The target is a TRASH domain-containing protein from Planctomycetia.

Target sequence: MRQALLALTIAFGVTLVANAADAPKLEGIKCPVSQKPVAADHHVDHKEGHVYFCCPNCPKAFKANTEKFAAKANQQLFATGQFKQVACPFSGQPVKEHAEGNNAPGFCCENCLGKYNKADEAAQLEMVFADKPFAKGFEAKEAE

Starting nanobody (VHH), numbered sequentially along the chain: EVQLVESGGGLVQAGGSLRLSCVASGITISKRTLAWYRQPPGNERDWVATINEYGTVYADSVKGRFTVSRDNAKNTLYLQMNSLEPEDTATYYCWDAFHDIWGQGTLVTVSS

Folding the sequences together gives this model.
């Protein structure tokens, strides 16, 4: 909520959180280092968002080797709603086809979607969420 | 609020050129993924080009003839259209991918 009060003058209950920065949804979210469930109080700033971890030691491991964990961290930024997909991560063209599943990525065409679907999980992660494809296909939510 | 306003459409002979403008407000276009689309009379809206921080991509039908650019000081996106063909006749729209906001469009008519 913006500063709740002045909102009153404002539009209360309104919360617009649709407009204000909300805490990310963390149910089902995994730590990029350990793959264990995250806790809200273990996070670091990364790419205009927050990456969440399971315990106090994982942020240290992440900071010591950011490249190793980059794709999983970027996947978390998308899965928590801190980033929105705006283009195909392969081509930069508009999204027309979506993979199945919660928080599944989209692609510009059936050929790109098929290439993704044929890959195993590790390759799928890198194809979409490595730093370069992520920067091409995803944008951070605007702050108000 | 985000608003996009296109202009620069008109009647042009085949082989000619035209530059369209899309003036944005409520966003900073240099940081956004923006696109041009066009809707030929009686047909569905077709993607033309997309621009973001990393470059521009074009539909095959317009490659080599159309160029997208930005003027960040004016918060304006441009579509330079060269070697126009009658098949390029359409209403042209700009689109903000993040907000899913469209402009109202500007009509381009290419006469043979």
């Amino acid at each position: 909520m913006r500063q709740a009060l002045l909102a009153l003058t404002i539009a209360f209950g309104v919360t617009l959180v649709a407009n204000a920065a909300d805490a990310p949804k963390l149910e089902g979210i995994k730590c990029p280092v350990s793959q264990k469930p995250v806790a809200a109080d273990h996070h670091v700033d990364h790419k205009e968002g927050h990456v969440y971890f399971c315990c106090p030691n994982c942020p240290k491991a992440f900071k010591a080797n950011t490249e190793k964990f980059a794709a999983k961290a970027n996947q978390q930024l998308f899965a928590t709603g801190q980033f929105k997909q705006v283009a195909c991560p392969f081509s930069g063209q508009p999204v027309k086809e979506h993979a199945e599943g919660n928080n599944a990525p989209g692609f510009c065409c059936e050929n790109c979607l098929g290439k993704y679907n044929k890959a195993d999980e590790a390759a799928q992660l890198e194809m979409v969420f490595a730093d370069k494809p992520f920067a091409k296909g995803f944008e951070a939510k605007e702050a108000e | 609020e985000v608003q996009l306003v296109e202009s620069g459409g008109g009647l042009v002979q085949a082989g000619g050129s035209l530059r369209l403008s899309c003036v944005a407000s409520g966003i900073t276009i240099s940081k956004r993924t923006l696109a041009w689309y066009r809707q030929p009379p009686g047909n569905e809206r077709d993607w033309v080009a997309t621009i973001n921080e990393y470059g521009t991509v074009y539909a095959d039908s317009v490659k080599g003839r159309f160029t997208v650019s930005r003027d960040n000081a004016k918060n304006t996106l441009y579509l330079q259209m060269n070697s126009l063909e009658p098949e390029d006749t359409a209403t042209y729209y700009c689109w903000d991918a993040f907000h899913d906001i469209w402009g109202q469009g500007t009509l381009v008519t290419v006469s043979s």

Every structure and binding effect described here is computed, not measured.

## Mutant 1: p.Lys31Asp and p.Thr33Tyr

Both substitutions fall in the binder's CDR1. Lys31 only grazes target Glu139, while Thr33 rests on target Val86 and hydrogen bonds to Glu139 through both backbone and side chain. The pair is predicted to impair binding severely, so the starting design remains the parent. No reliable pose emerges. Tyrosine may be too large for the threonine's place, or aspartate may repel Glu139.

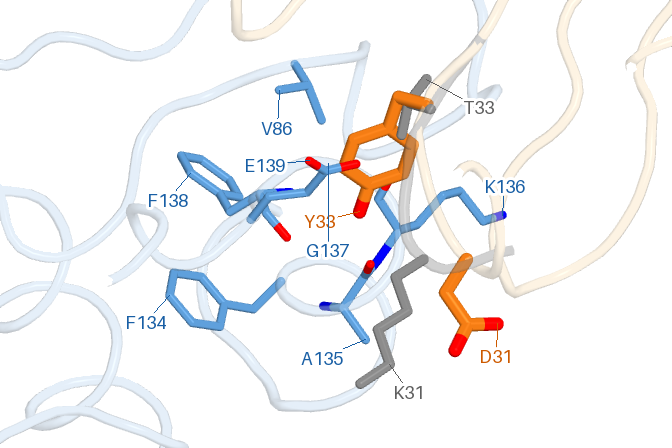
p.Thr33Tyr and p.Lys31Asp laid onto the parent's pose near target Val86 and Glu139, with old side chains gray, new ones orange and target residues blue. The close-ups each come from a single predicted structure, whose polar contacts are dashed; the text follows the consensus of the predictions, so the two can differ.

## Mutant 2: p.Phe98Val

Phe98 in CDR3 lies against target Lys84, Val86, Glu139, Ala140 and Lys141, and its backbone hydrogen bonds to Lys84. Valine leaves predicted binding about the same and is not kept. It retains the backbone bond and touches Glu139 and Lys141. New contacts from binder Val57 to target Gly92 and binder Ala97 to Lys84 may offset the lost packing.

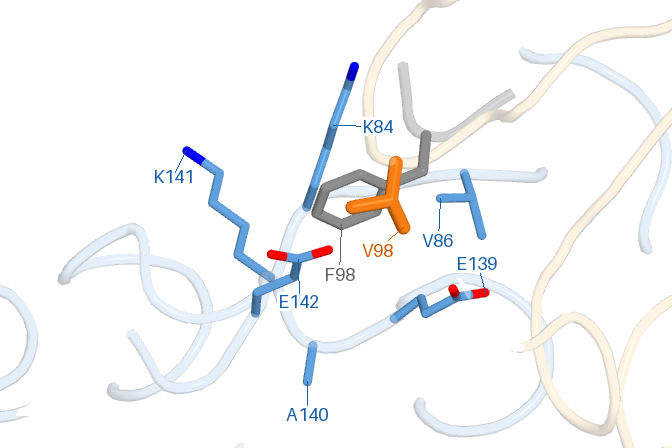
p.Phe98Val beside target Lys84, Val86 and Glu139 to Glu142.

## Mutant 3: p.Ile27Asn

Ile27 in CDR1 has no consistent contact with the target. The mutant underperforms in silico and is dropped. It cannot be placed with confidence, so contacts offer no explanation, though isoleucine may support the loop's shape.

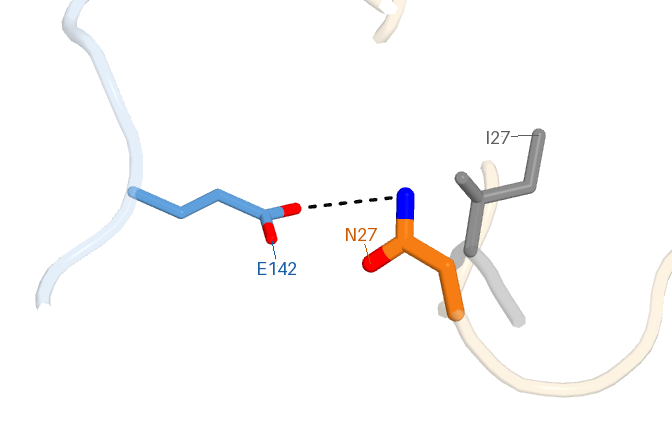
p.Ile27Asn, with target Glu142.

## Mutant 4: p.Arg32Ser and p.Phe98Asp

Arg32 in CDR1 forms a salt bridge with target Glu139, which binder Phe98 also touches. The result is a large predicted loss, with no dependable pose, and the parent stays. Removing a positive charge and adding a negative one beside the same glutamate is a plausible cause, but the two effects cannot be separated.

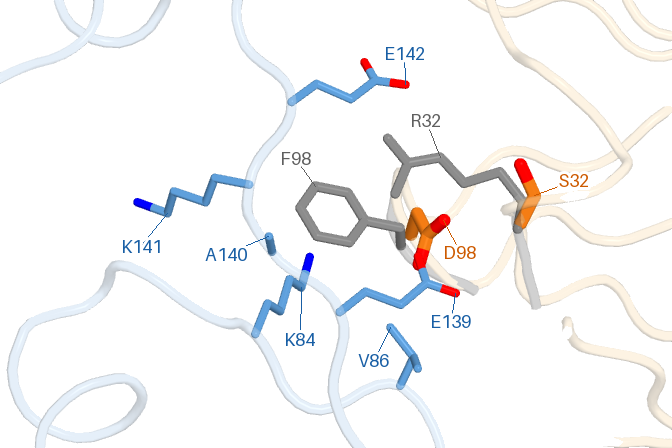
p.Phe98Asp and p.Arg32Ser laid onto the parent's pose near target Lys84, Val86 and Glu139.

## Mutant 5: p.Tyr54Glu and p.Asp100Glu

Tyr54 in CDR2 sits against target Ala135, in a helix, while Asp100 in CDR3 has no lasting target contact. Together the substitutions are predicted to strengthen binding, and this mutant becomes the parent.

Glu54 still touches Ala135, Glu100 forms a salt bridge with target Lys84, and binder Lys31 now meets target Glu144. Glutamate's extra methylene probably lets position 100 reach the lysine, although neither substitution is tested alone.

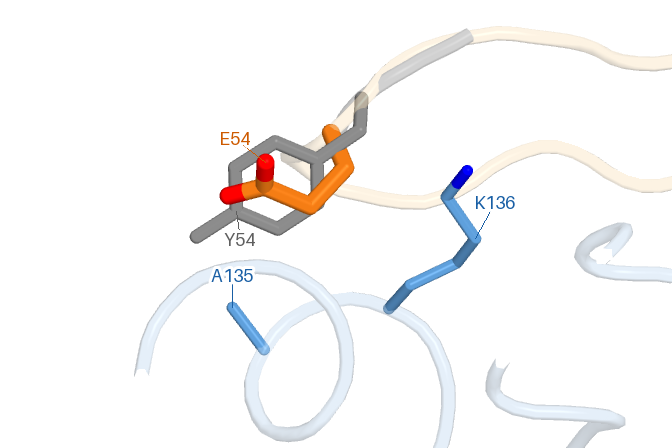
p.Tyr54Glu beside target Ala135 and Lys136.

## Mutant 6: p.Val57Ala

Val57 in CDR2 brushes target Ser91 and Gln93. Alanine is predicted to weaken binding, so valine stays. Ala57 skims target Ser91 and Gly92. Binder Arg32 gains a salt bridge to target Glu142 and binder Glu54 reaches target Lys136, but binder Lys31 leaves target Glu144. Valine's nonpolar bulk may matter more than its light contacts suggest.

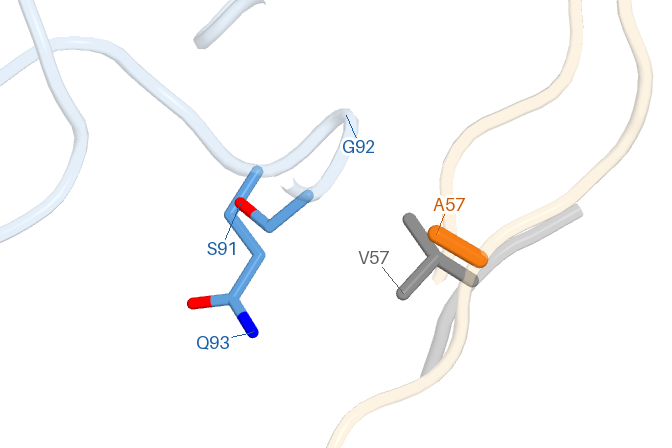
p.Val57Ala next to target Ser91, Gly92 and Gln93.

## Mutant 7: p.Phe98Arg

A positive charge replaces the binder ring that spans target Lys84, Val86 and Glu139 to Lys141. The mutant underperforms the parent in silico and is discarded.

Arg98 makes salt bridges with target Glu48, Glu139 and Glu142, but no longer packs against Lys84, Val86 or Lys141, and binder Arg32 loses its own bridge to Glu139. The arginines may compete, and exposed salt bridges often fail to repay the loss of nonpolar contact.

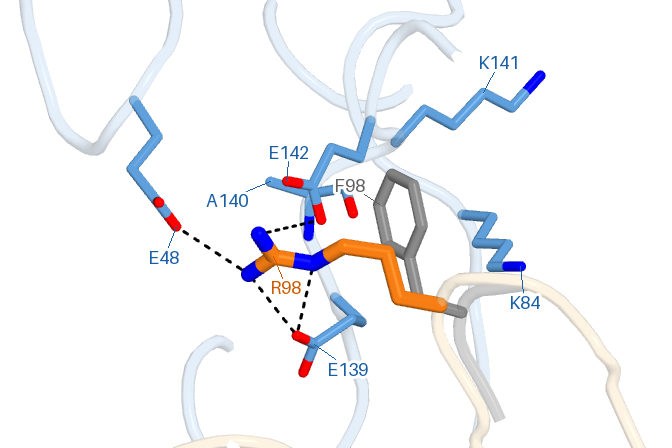
p.Phe98Arg near target Glu48, Glu139 and Glu142, with the parent laid onto the new pose.

## Mutant 8: p.Thr28Gln and p.Ala97Lys

Thr28 in CDR1 touches target Glu144, and Ala97 in CDR3 lies against target Val86. A large predicted loss follows, and neither substitution is kept. There is no trustworthy pose to inspect. A long, charged lysine probably fits poorly against Val86, but the glutamine may contribute too.

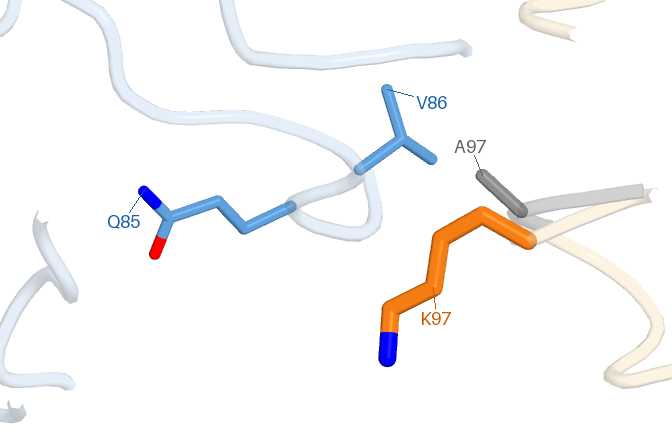
p.Ala97Lys beside target Gln85 and Val86.

## Mutant 9: p.Phe98Gln

A neutral, polar side chain now replaces the binder's ring over target Lys84 and Val86. This is predicted to impair binding, and Phe98 stays. Gln98 hydrogen bonds to target Glu139 and the Ala140 backbone and still touches Lys141, but loses Val86 and the backbone bond to Lys84. Since valine is tolerated and arginine is not, the site seems to prefer nonpolar side chains.

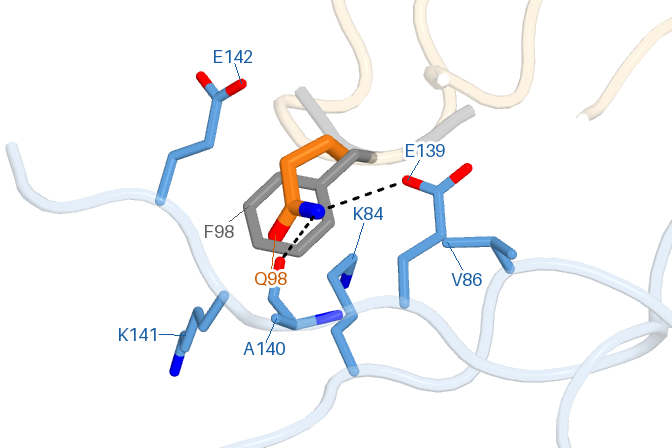
p.Phe98Gln among target Lys84, Val86 and Glu139 to Glu142.

## Mutant 10: p.Thr50Arg and p.Val57Asn

Both CDR2 residues lightly touch one target loop, Thr50 at Gly92 and Pro94, and Val57 at Ser91 and Gln93. The pair is predicted to weaken binding and is set aside.

Arg50 and Asn57 hydrogen bond to the backbones of Gly92 and Ser91, respectively. However, Arg50 sits close to target Lys136, and binder Asn52 shifts its hydrogen bond from the Lys136 backbone to that of Ala135. Charge repulsion, the loss of valine, or both may outweigh the new bonds.

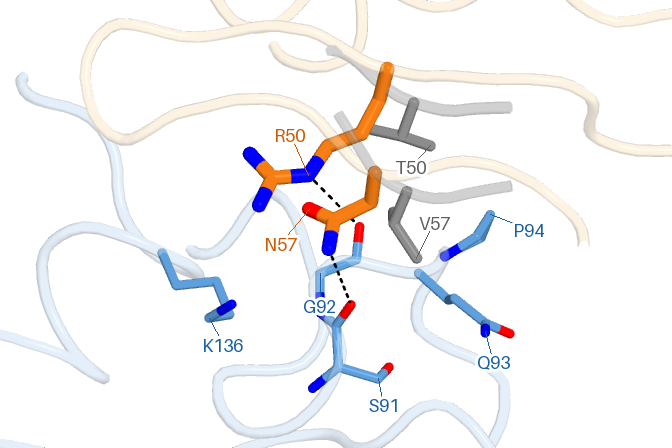
p.Thr50Arg and p.Val57Asn near target Ser91 to Pro94 and Lys136.

## Mutant 11: p.Val57Gln and p.Phe98Trp

Two binder side chains grow: Val57, at the edge of target Ser91 and Gln93, and Phe98, over target Val86 and its neighbors. The mutant underperforms badly in silico, yields no convincing pose and is dropped. Tryptophan could overfill its site, or glutamine could be too polar for position 57.

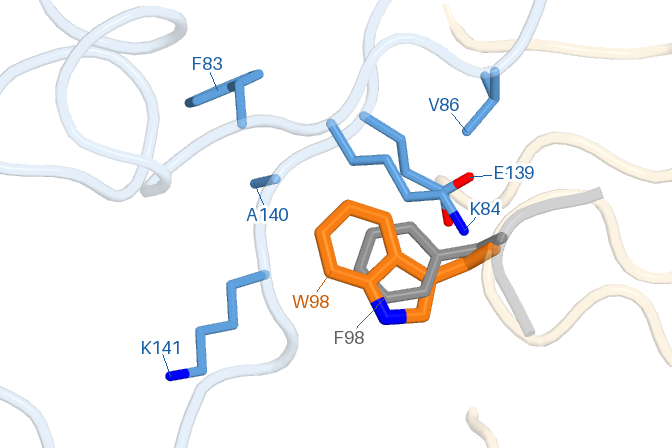
p.Phe98Trp near target Phe83, Lys84, Val86 and Glu139 to Lys141.

## Mutant 12: p.Thr33His

Binder Thr33, which touches target Val86 and hydrogen bonds to Glu139, now changes alone. Histidine brings a predicted loss, so threonine stays. His33 preserves those interactions and adds a bond to the target's Lys136 backbone, while binder Lys31 trades target Glu144 for a salt bridge with Glu48. The contacts do not explain the loss. A ring may simply fit less comfortably, which would agree with the earlier tyrosine mutant.

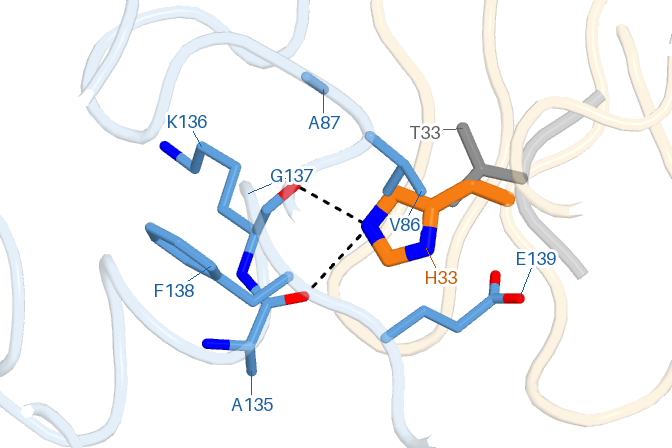
p.Thr33His among target Val86, Lys136 and Glu139.

## Mutant 13: p.Glu54Tyr and p.Phe98Tyr

Binder Glu54, against target Ala135, reverts to tyrosine, and binder Phe98, spanning target Val86 and Lys141, gains a hydroxyl. The combination is predicted to impair binding and is not carried forward.

Tyr54 still meets Ala135. Tyr98 keeps most of the ring's contacts and bonds to the target's Glu142 backbone, but loses Ala140, and binder Lys31 leaves target Glu144. The cost could lie in the hydroxyl, the reversion or both.

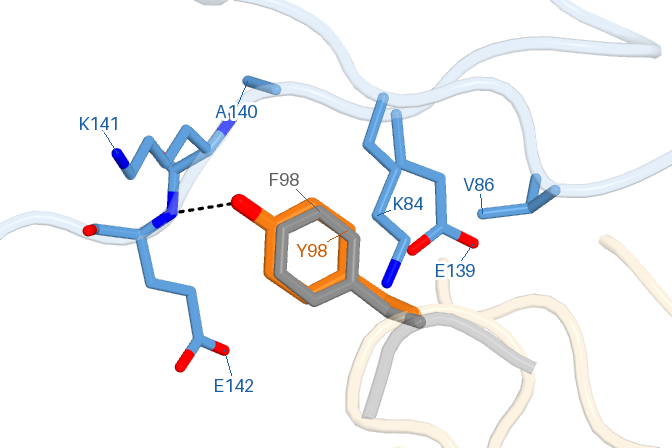
p.Phe98Tyr beside target Lys84, Val86 and Glu139 to Glu142.

## Mutant 14: p.Arg32Leu

In the parent, Arg32 pairs with target Glu139, leans on target Ala143 and hydrogen bonds to that alanine's backbone. Leucine is predicted to weaken binding greatly, and arginine stays. The mutant has no well-defined pose. Leucine can supply neither polar interaction, which suggests that the arginine's charged head anchors CDR1.

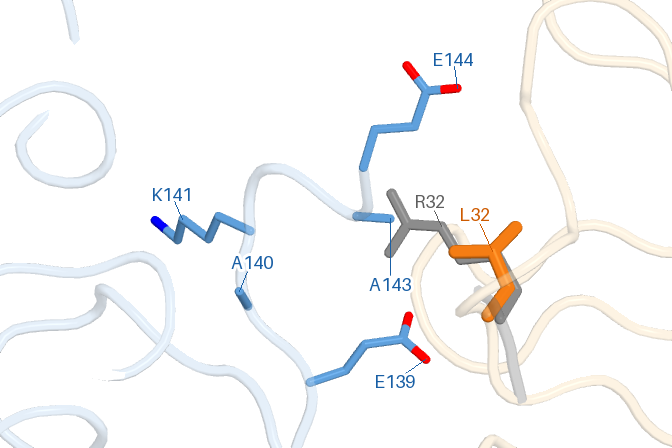
p.Arg32Leu near target Glu139, Ala143 and Glu144.

## Mutant 15: p.Thr28Asp

Binder Thr28 rests against Glu144, the target's last residue. Predicted binding is essentially unchanged, and the parent is retained. Asp28 makes the same contact, perhaps because a mobile, solvated chain end tolerates a nearby like charge.

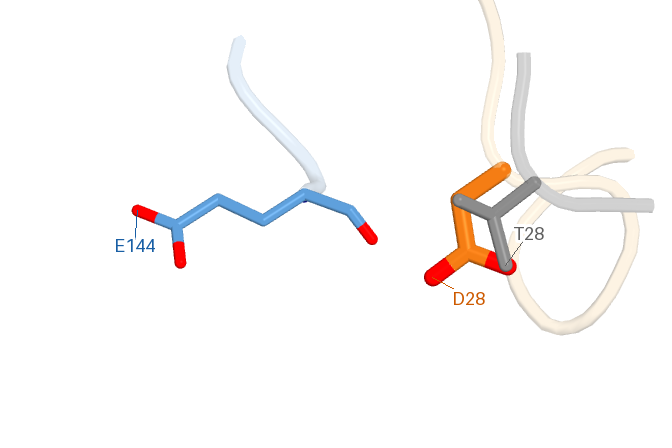
p.Thr28Asp beside target Glu144.

## Mutant 16: p.Thr50Ile

Binder Thr50 makes only glancing contact with target Gly92 and Pro94. Isoleucine is predicted to improve binding and is kept. Its contacts remain light but extend to target Val86, Ala87 and Gln93, and binder Arg32 now also packs against target Glu139. A nonpolar side chain probably suits this uncharged patch, without the repulsion that arginine may meet from target Lys136.

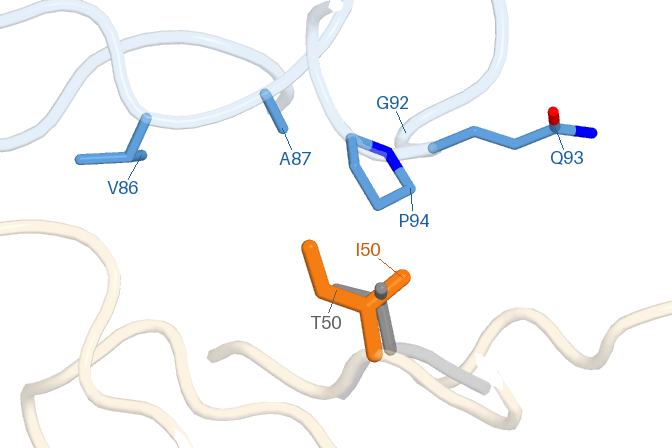
p.Thr50Ile among target Val86, Ala87 and Gly92 to Pro94.

## What the predictions favor

The best design is mutant 16, which carries p.Thr50Ile, p.Tyr54Glu and p.Asp100Glu. It far outperforms the start in silico, and its modelled interface is moderately confident.

Final sequence: EVQLVESGGGLVQAGGSLRLSCVASGITISKRTLAWYRQPPGNERDWVAIINEEGTVYADSVKGRFTVSRDNAKNTLYLQMNSLEPEDTATYYCWDAFHEIWGQGTLVTVSS

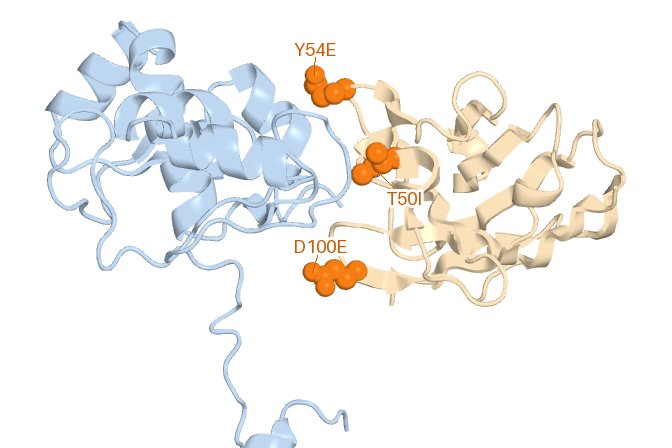
The final complex, with the target pale blue, the binder pale orange and side chains that differ from the start as orange spheres.

The predictions favor a binder centered on target Val86 and Glu139. That means arginine at binder position 32 to pair with Glu139, a compact hydrogen-bonding threonine at 33, and probably a small residue at 97. Position 98 does best with a nonpolar side chain, phenylalanine or valine, and its backbone bonded to target Lys84.

Around this core, they favor nonpolar Ile50 and Val57 facing the target's Gly92 loop, and the pair of Glu54 and Glu100, which meet target Ala135 and Lys84. Binder Ile27 is worth keeping despite its lack of contacts, while position 28 tolerates aspartate. Other modelled contacts remain untested by substitution: binder Asp46 with target Lys96, Trp47 with target Gln93 and Pro94, and Asn52 with the target's Lys136 backbone.

The predictions argue against removing the binder's Arg32, putting a ring at 33, shrinking Val57 or making 98 strongly polar. On the weaker evidence of double mutants, they also disfavor long cationic residues at 50 and 97. Extra hydrogen bonds and salt bridges are a poor guide on their own, since several mutants gain them and still lose predicted binding.